A protein surface made of short strands and loops, with charged side chains lying beside hydrophobic ones, poses a mixed chemical problem. A binder has to cover the nonpolar groups while finding partners for the polar groups that it shields from water. Here that surface belongs to a Cupin type-2 domain-containing protein from Alphaproteobacteria, and the binder is a nanobody.

Target sequence: MKAERKREPVKDASHLYEVERRAYHLERPGFRIAELQLSPTQKVPWHSHSNISDTFYVLQGTMRLFLQEPKQEVILQPGESFVAAIGRPHLVTNGGQTSLTFLIMQGVGEYDYVPLV

Starting nanobody: QVQLVETGGGLVQAGGSLRLSCAASGSPISYYAMGWFRQAPGKEREFVATISGILGITYYADSVKGRFTISRDNGKNMVYLQMHSLKPEDTAIYYCAAARIFTEGGGGEYKYWGQGTQVTVSS

Here is the predicted structure of the unmutated complex.
Amino acid sequence: MKAERKREPVKDASHLYEVERRAYHLERPGFRIAELQLSPTQKVPWHSHSNISDTFYVLQGTMRLFLQEPKQEVILQPGESFVAAIGRPHLVTNGGQTSLTFLIMQGVGEYDYVPLV
Amino acid sequence: QVQLVETGGGLVQAGGSLRLSCAASGSPISYYAMGWFRQAPGKEREFVATISGILGITYYADSVKGRFTISRDNGKNMVYLQMHSLKPEDTAIYYCAAARIFTEGGGGEYKYWGQGTQVTVSS
């Protein structure tokens, strides 16, 4: 079984979980736009960001987003968006049976990734 | 694009029980938080109960806690409201509703609504 993860922030989380595809549309100091594609079983594990918010925008498929503080469950269809505010723990999952493709607009501030699992 | 149809309303004596059903079509209810709301004549529509999509987390209005139970059967695409110990003040049209967002404490934006079913509790 996996060992308990230390909660040290990292600046590059791309090696911490698998995706079908990752692309960056824009990168500037303090702001970026990433595109991710998840299979039905892939997820972005529970985490938070210390200085930036995530704005999710679904391109194709269905996103099932789980948040804490307060607990929320959010379903996003193509064209819908949701903001995970600074510091909010969140888990991104594929809520459908086909690939989920979405944008993450991240900023404004210094990026980190704080693993919570 | 989910369509909701309530059934099971009727006339019941105070102290009695009634079970409301909500049949959903057009989309799996697992994509939604589901809720029951009610509206009495001349009053604003009020929250009764809500249940989250997959985790099954429930919240109830204080006025119905301990008397009403919301449940869902995602396989049958059905939502239920079991009502016990009914009071005349429970008289209302009861609506099934669906939202994309579930928040602990019963919040959400319910965008999809059924036609309602009348519950009348006689004293």
């Amino acid at each position: 079984m996996k060992a308990e993860r230390k909660r040290e922030p990292v600046k590059d989380a791309s090696h911490l979980y698998e995706v079908e595809r990752r692309a960056y549309h824009l990168e500037r100091p303090g702001f970026r736009i990433a595109e991710l594609q998840l299979s039905p079983t892939q997820k972005v594990p529970w985490h938070s960001h210390s200085n930036i918010s995530d704005t999710f925008y679904v391109l194709q498929g269905t996103m099932r987003l789980f948040l804490q503080e307060p607990k929320q469950e959010v379903i996003l269809q193509p064209g819908e968006s949701f903001v995970a505010a600074i510091g909010r723990p969140h888990l991104v999952t594929n809520g459908g049976q086909t690939s989920l493709t979405f944008l993450i607009m991240q900023g404004v501030g210094e990026y980190d990734y704080v693993p919570l699992v | 694009q989910v369509q909701l149809v309530e059934t099971g309303g009727g006339l019941v004596q105070a102290g009695g029980s009634l079970r409301l059903s909500c049949a959903a079509s057009g989309s799996p209810i697992s994509y939604y938080a589901m809720g029951w709301f009610r509206q009495a004549p001349g009053k604003e529509r009020e929250f009764v109960a809500t249940i989250s999509g997959i985790l099954g987390i429930t919240y109830y209005a204080d006025s119905v806690k301990g008397r009403f139970t919301i449940s869902r059967d995602n396989g049958k695409n059905m939502v239920y409201l079991q009502m016990h110990s009914l009071k005349p003040e429970d008289t209302a049209i009861y609506y099934c509703a669906a939202a994309r967002i579930f928040t602990e404490g019963g919040g959400g934006e319910y965008k999809y609504w059924g036609q309602g079913t009348q519950v009348t509790v006689s004293s």

All structures and binding changes here are computed predictions, not laboratory observations. Residues are numbered sequentially along each chain, not by an antibody scheme.

In the starting model, the nanobody's CDR2 loop meets target R64, F66 and E73, while CDR3 runs along target K71 to I75 and reaches Q77, E80 and F82. Each round makes replacements in the running best, which at first is the starting nanobody.

Round 1. What happens with S30->N in CDR1 and F102->L in CDR3?

Result: Predicted affinity is much lower, and the starting design stays. S30 has a backbone hydrogen bond to target R64, and F102 pairs its backbone with that of target E73. The variant cannot be placed reliably on the target, and neither replacement can be blamed alone.

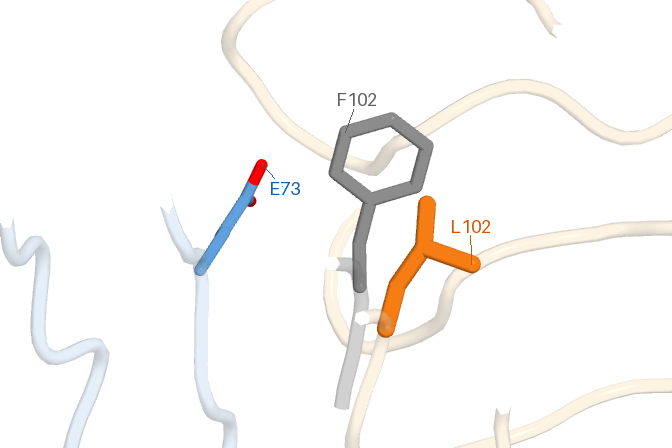
F102->L beside target E73, with the old side chain gray, the new one orange and the target blue. These views use one predicted model apiece and draw its polar contacts as dashes; the description keeps to bonds found in a majority of the models.

Round 2. How does G53->Y in CDR2 fare?

Result: It gives far lower predicted affinity. G53 hydrogen bonds to target E73 through its backbone. The variant has no dependable pose, but a plausible inference is that this close approach leaves no room for an aromatic ring.

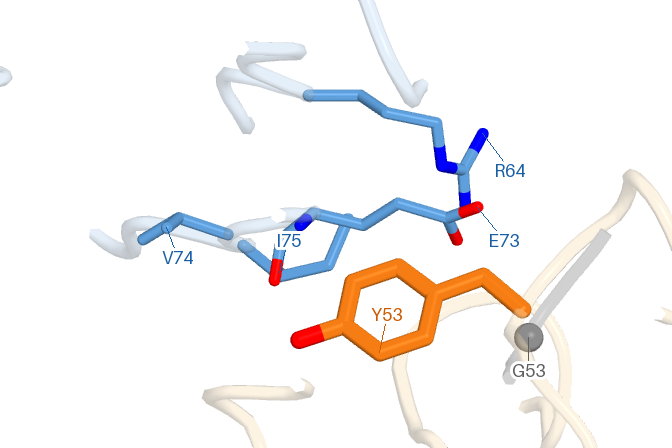
G53->Y with target R64, E73, V74 and I75.

Round 3. What does L55->I in CDR2 do?

Result: Predicted affinity is lower, so leucine stays. L55 rests against target F66 and E73. Isoleucine branches closer to the backbone and may fit less well, though its contacts are uncertain.

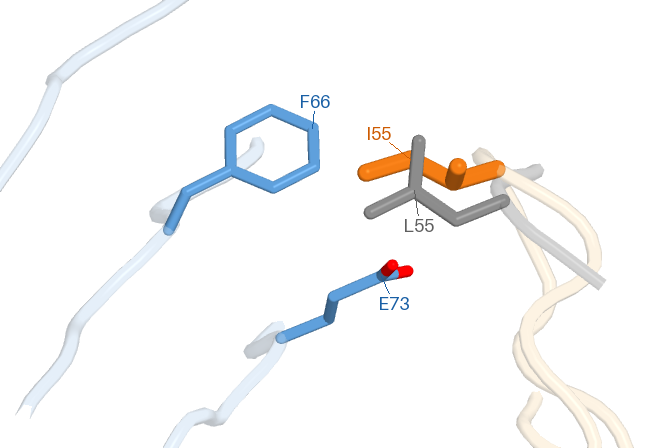
L55->I near target F66 and E73.

Round 4. What follows from F102->Y?

Result: Predicted affinity is higher, and Y102 enters the running best. Tyrosine keeps the backbone bond to target E73 and now also packs against that residue. Binder I54 gains contact with target F66 and E73, including a backbone hydrogen bond to E73, suggesting that both loops settle more closely.

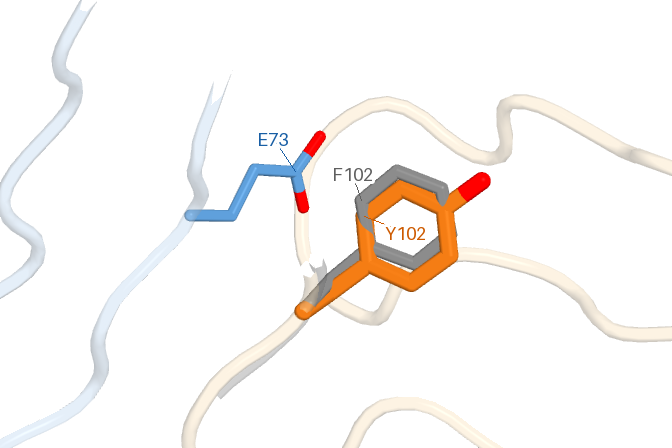
F102->Y next to target E73.

Round 5. What about Y31->Q in CDR1 together with Y102->W?

Result: The pair has much higher predicted affinity, and both are carried forward. W102 retains the backbone bond to target E73 and spreads its larger ring system across target K71, Q72 and E73. Binder S52 also gains packing against E73. Y31 only grazes target T62, I75 and Q77, and Q31 grazes I75 and Q77. The contacts point toward tryptophan, but this round cannot divide the credit.

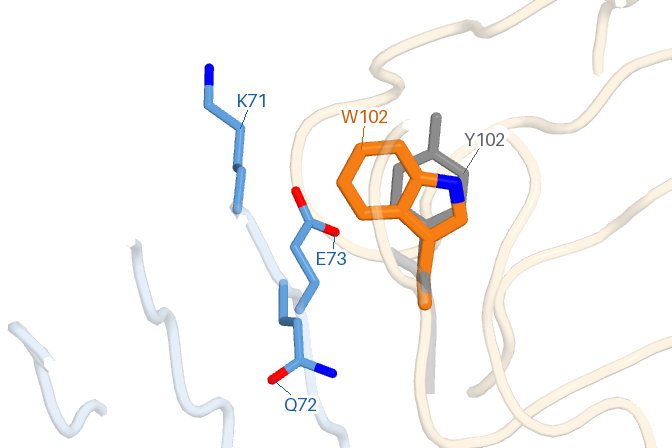
Y102->W with target K71, Q72 and E73.

Round 6. How do R100->M and W102->L, both in CDR3, affect the design?

Result: Predicted affinity is far lower. R100 forms a salt bridge with target E80, leans on Q77 and pairs backbones with I75. No reliable pose emerges, but methionine lacks the charge and leucine lacks tryptophan's broad face, so either could contribute.

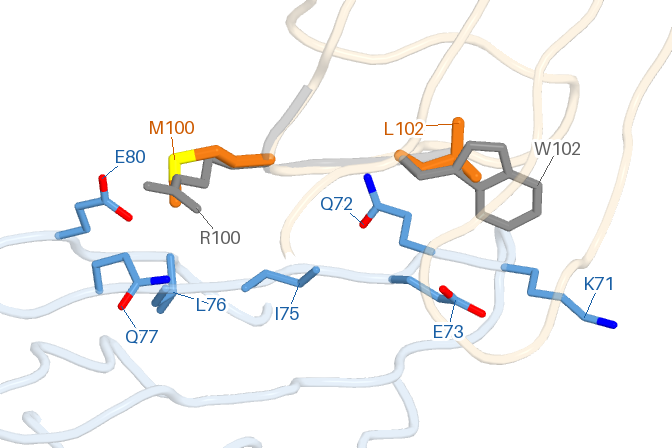
R100->M and W102->L laid onto the earlier design's pose, with target K71, Q72, E73, Q77 and E80.

Round 7. What comes of I54->L in CDR2 with I101->K in CDR3?

Result: Much lower predicted affinity follows. I54 packs against target R64, F66, E73 and I75, whereas leucine keeps only the R64 and F66 packing and the backbone bond to E73. I101 covers target V74 and F82, and lysine loses F82. Binder R100 gains packing on target I75, but thinner coverage at either replaced position probably outweighs this.

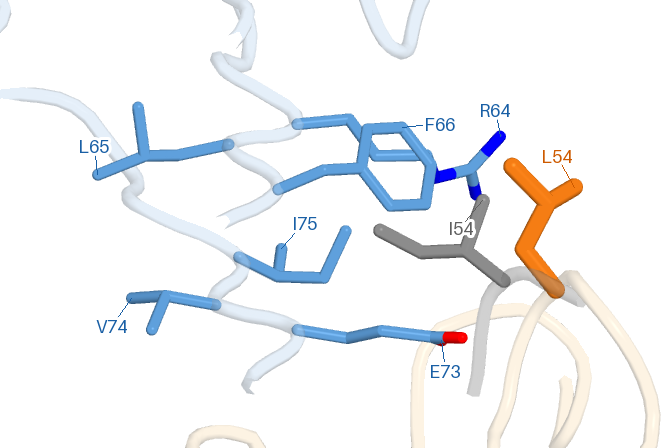
I54->L among target R64, F66, E73 and I75.

Round 8. How does Q31->F with E109->Y in CDR3 compare?

Result: Predicted affinity is lower than for the running best. F31 packs against target Q77, which glutamine only brushes, and position 109 has no lasting target contact before or after. These contacts do not explain the decline.

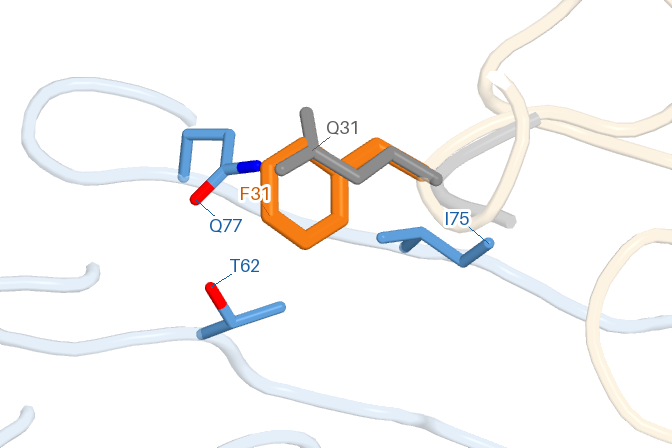
Q31->F near target T62, I75 and Q77.

Round 9. What is the effect of R100->S?

Result: Serine leaves predicted affinity much lower. The backbone bond to target I75 survives, but the Q77 packing and E80 salt bridge go, and binder I54 and L55 lose some packing. Binder K111 picks up a salt bridge to target E80, and S30 a backbone bond to target R64, apparently without making up the loss.

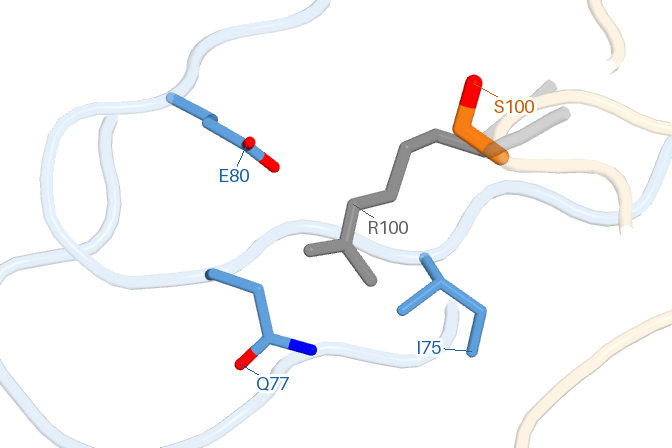
R100->S with target I75, Q77 and E80.

Round 10. What does S52->A in CDR2 bring?

Result: Predicted affinity is far lower. S52 touches target E73 and hydrogen bonds to it. Alanine removes only the hydroxyl, so that bond is probably important, although the variant's placement is unresolved.

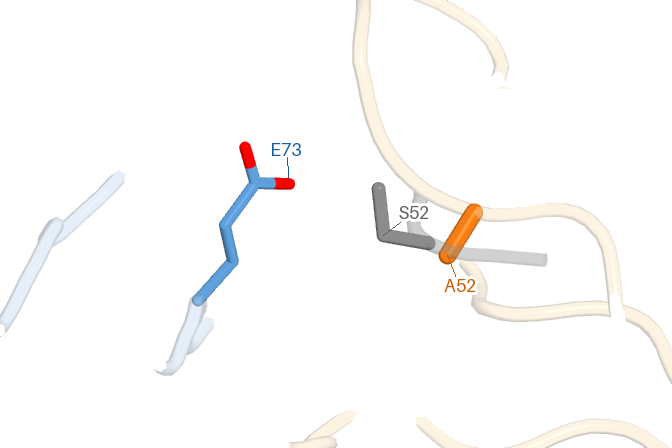
S52->A beside target E73.

Round 11. How does R100->N perform?

Result: Its predicted affinity is much lower. There is no trustworthy pose, but asparagine is short and neutral, and presumably cannot reproduce arginine's reach across target Q77 to the negative charge of E80.

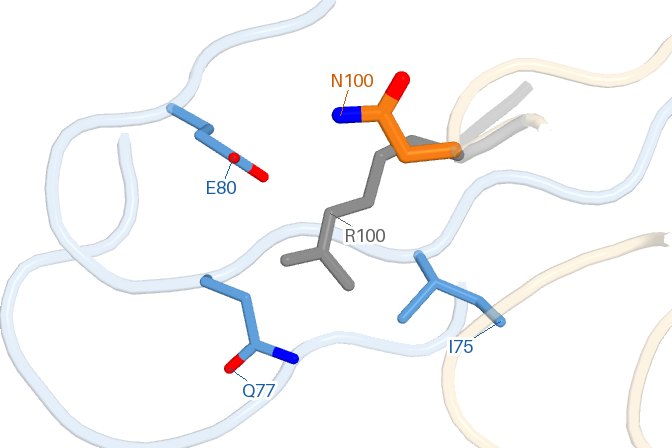
R100->N laid onto the earlier design's pose, with target I75, Q77 and E80.

Round 12. What happens when W102->F accompanies E104->A in CDR3?

Result: Together they give far lower predicted affinity. E104 lies against target P70 and K71 and hydrogen bonds to the K71 backbone, beside the stretch that W102 covers. Both replacements shrink side chains there, but their effects cannot be separated and the new contacts are uncertain.

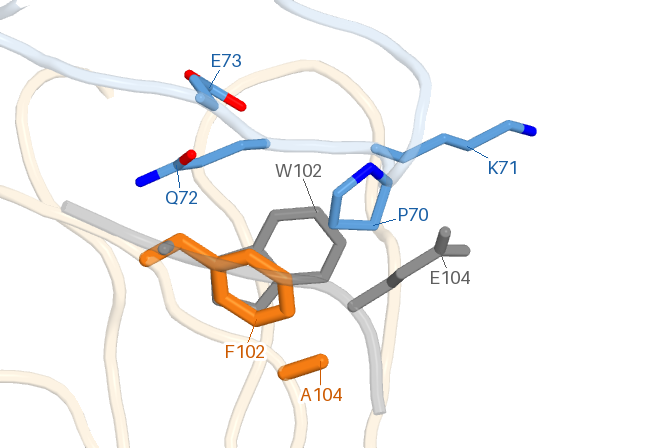
W102->F and E104->A with target P70, K71, Q72 and E73.

Round 13. What does W102->F do alone?

Result: Predicted affinity is again much lower. Phenylalanine keeps the backbone bond and packing with target E73 but loses K71 and Q72. This isolates position 102 and supports the inference that tryptophan's extra area matters.

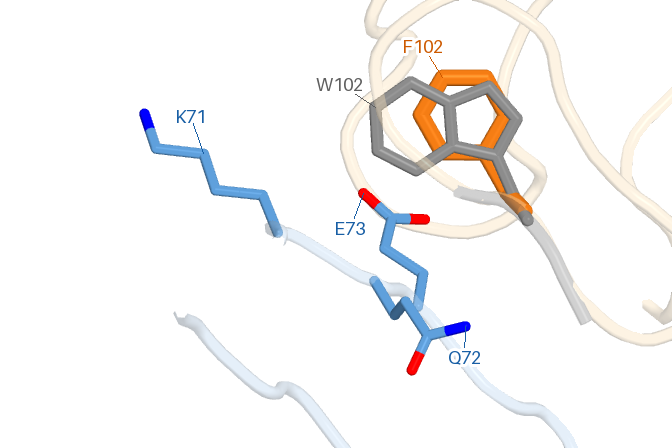
W102->F beside target K71, Q72 and E73.

Round 14. Where does R100->L leave the design?

Result: With leucine, predicted affinity is far lower. Only the backbone bond to target I75 remains at this position. A nonpolar side chain seems a poor substitute beside the polar Q77 and acidic E80 of the target.

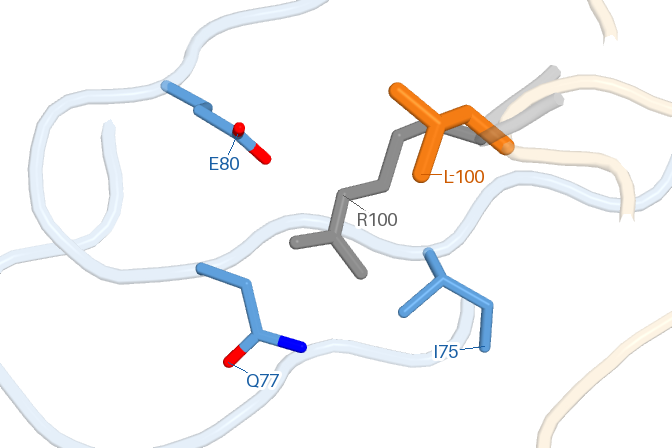
R100->L near target I75, Q77 and E80.

Round 15. What about S52->W combined with I101->R?

Result: Predicted affinity is much lower. The model finds no convincing arrangement. Tryptophan may crowd target E73 where serine bonds to it, and arginine brings a charge to the nonpolar target pair V74 and F82. Either could be responsible.

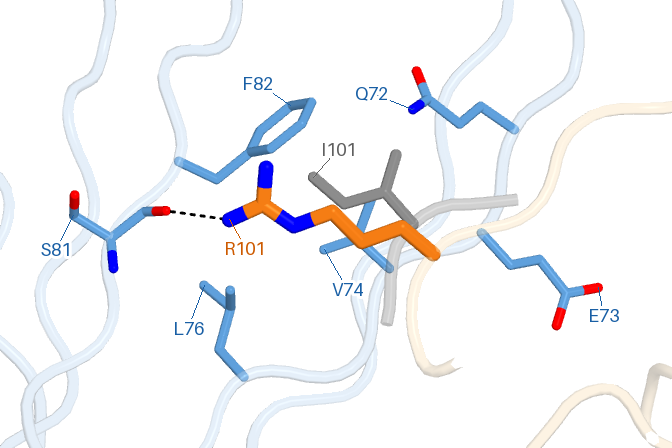
I101->R with target residues including V74, L76 and F82.

Round 16. How do I54->W and R100->G fare together?

Result: The combination has far lower predicted affinity. Its binding geometry is uncertain. Tryptophan may be too bulky for isoleucine's place by target R64 and F66, while glycine has no side chain to offer target Q77 or E80.

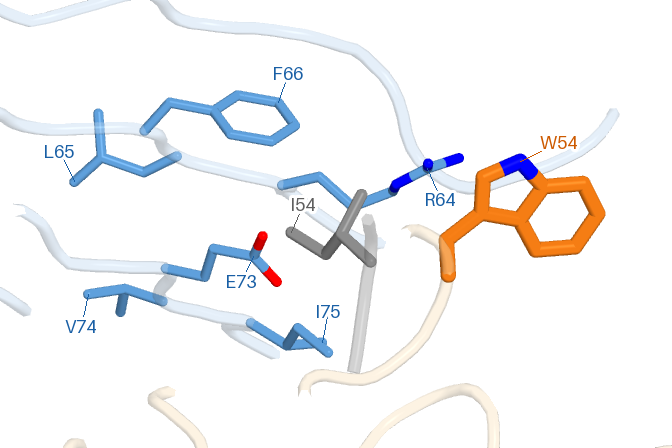
I54->W laid onto the earlier design's pose, with target R64, F66, E73 and I75.

Round 17. What follows from R100->K?

Result: Predicted affinity is lower, though by less than with the other replacements at this position. Lysine preserves the backbone bond to target I75 and the salt bridge with E80, but loses the Q77 packing. Positive charge seems to supply part of arginine's value, with its longer side chain and flat guanidinium group adding more.

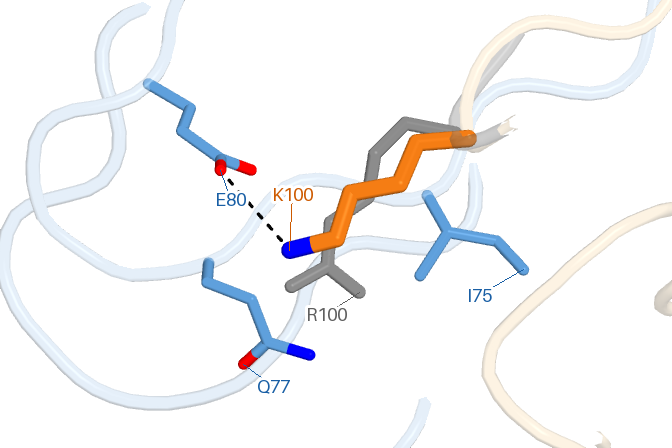
R100->K with target I75, Q77 and E80.

Round 18. What is the effect of R100->G with T103->S in CDR3?

Result: Predicted affinity comes out much lower. T103 contacts target P70 and Q72 and hydrogen bonds to Q72, and serine keeps its hydroxyl but drops its methyl. The variant has no settled pose. Losing arginine could account for the outcome, so serine's own effect is unknown.

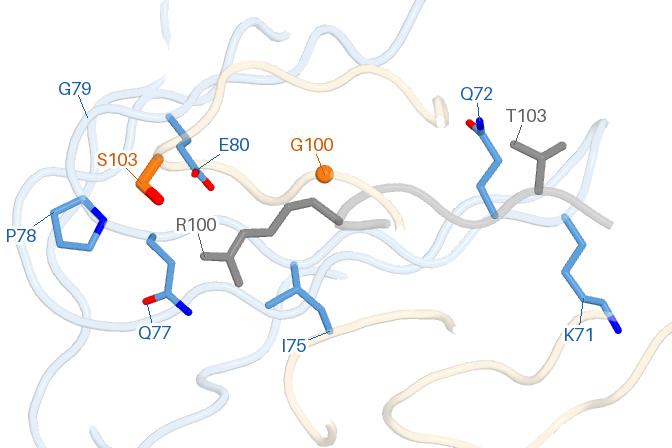
R100->G and T103->S laid onto the earlier design's pose, with target K71, Q72, I75, Q77 and E80.

Round 19. How does I54->R compare with the running best?

Result: It has far lower predicted affinity. Arginine keeps the backbone bond to target E73 and packs against R64 and F66, but no longer against E73 or I75. It also puts a positive charge close to target R64, so repulsion probably adds to the lost packing.

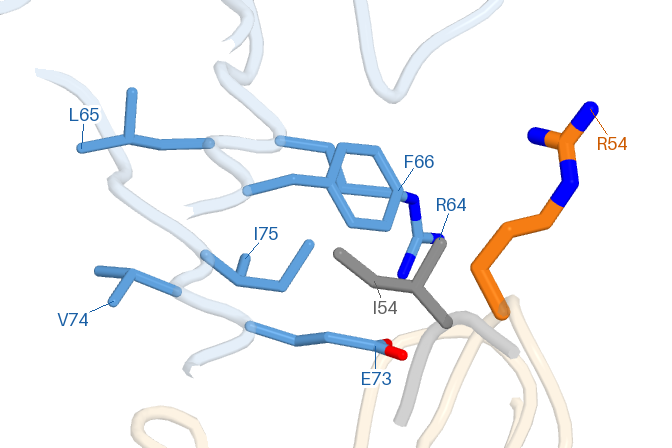
I54->R among target R64, F66, E73 and I75.

The best design overall is the one from round 5, which differs from the start by Y31->Q and F102->W. Its predicted affinity is much higher than the starting nanobody's, and its interface is modelled with confidence.

Final nanobody: QVQLVETGGGLVQAGGSLRLSCAASGSPISQYAMGWFRQAPGKEREFVATISGILGITYYADSVKGRFTISRDNGKNMVYLQMHSLKPEDTAIYYCAAARIWTEGGGGEYKYWGQGTQVTVSS

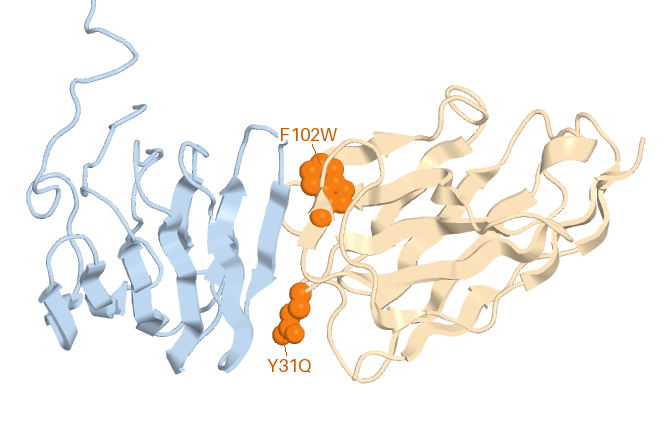
The whole final complex, with the target pale blue, the binder pale orange and the side chains changed by Y31->Q and F102->W as orange spheres.

The predictions favor a binder whose CDR3 pairs its backbone with target K71, E73 and I75 and reinforces that pairing with fitted side chains. Tryptophan does best at binder position 102, covering target K71 to E73. Arginine does best at 100, combining a salt bridge to target E80 with packing on Q77. Nonpolar I101 suits target V74 and F82, and T103 and E104 engage target P70 to Q72, although none of these three binder positions is tested alone.

In CDR2, the predictions favor a small hydroxyl at 52 and glycine at 53, both bonding to target E73, followed by isoleucine at 54 and leucine at 55 against target F66. They argue against bulk at 53, positive charge at 54 beside target R64, a neutral residue at 100 and a smaller side chain at 102. Several variants keep their backbone hydrogen bonds and still have lower predicted affinity, so this target appears to need matching side-chain shape and charge as well.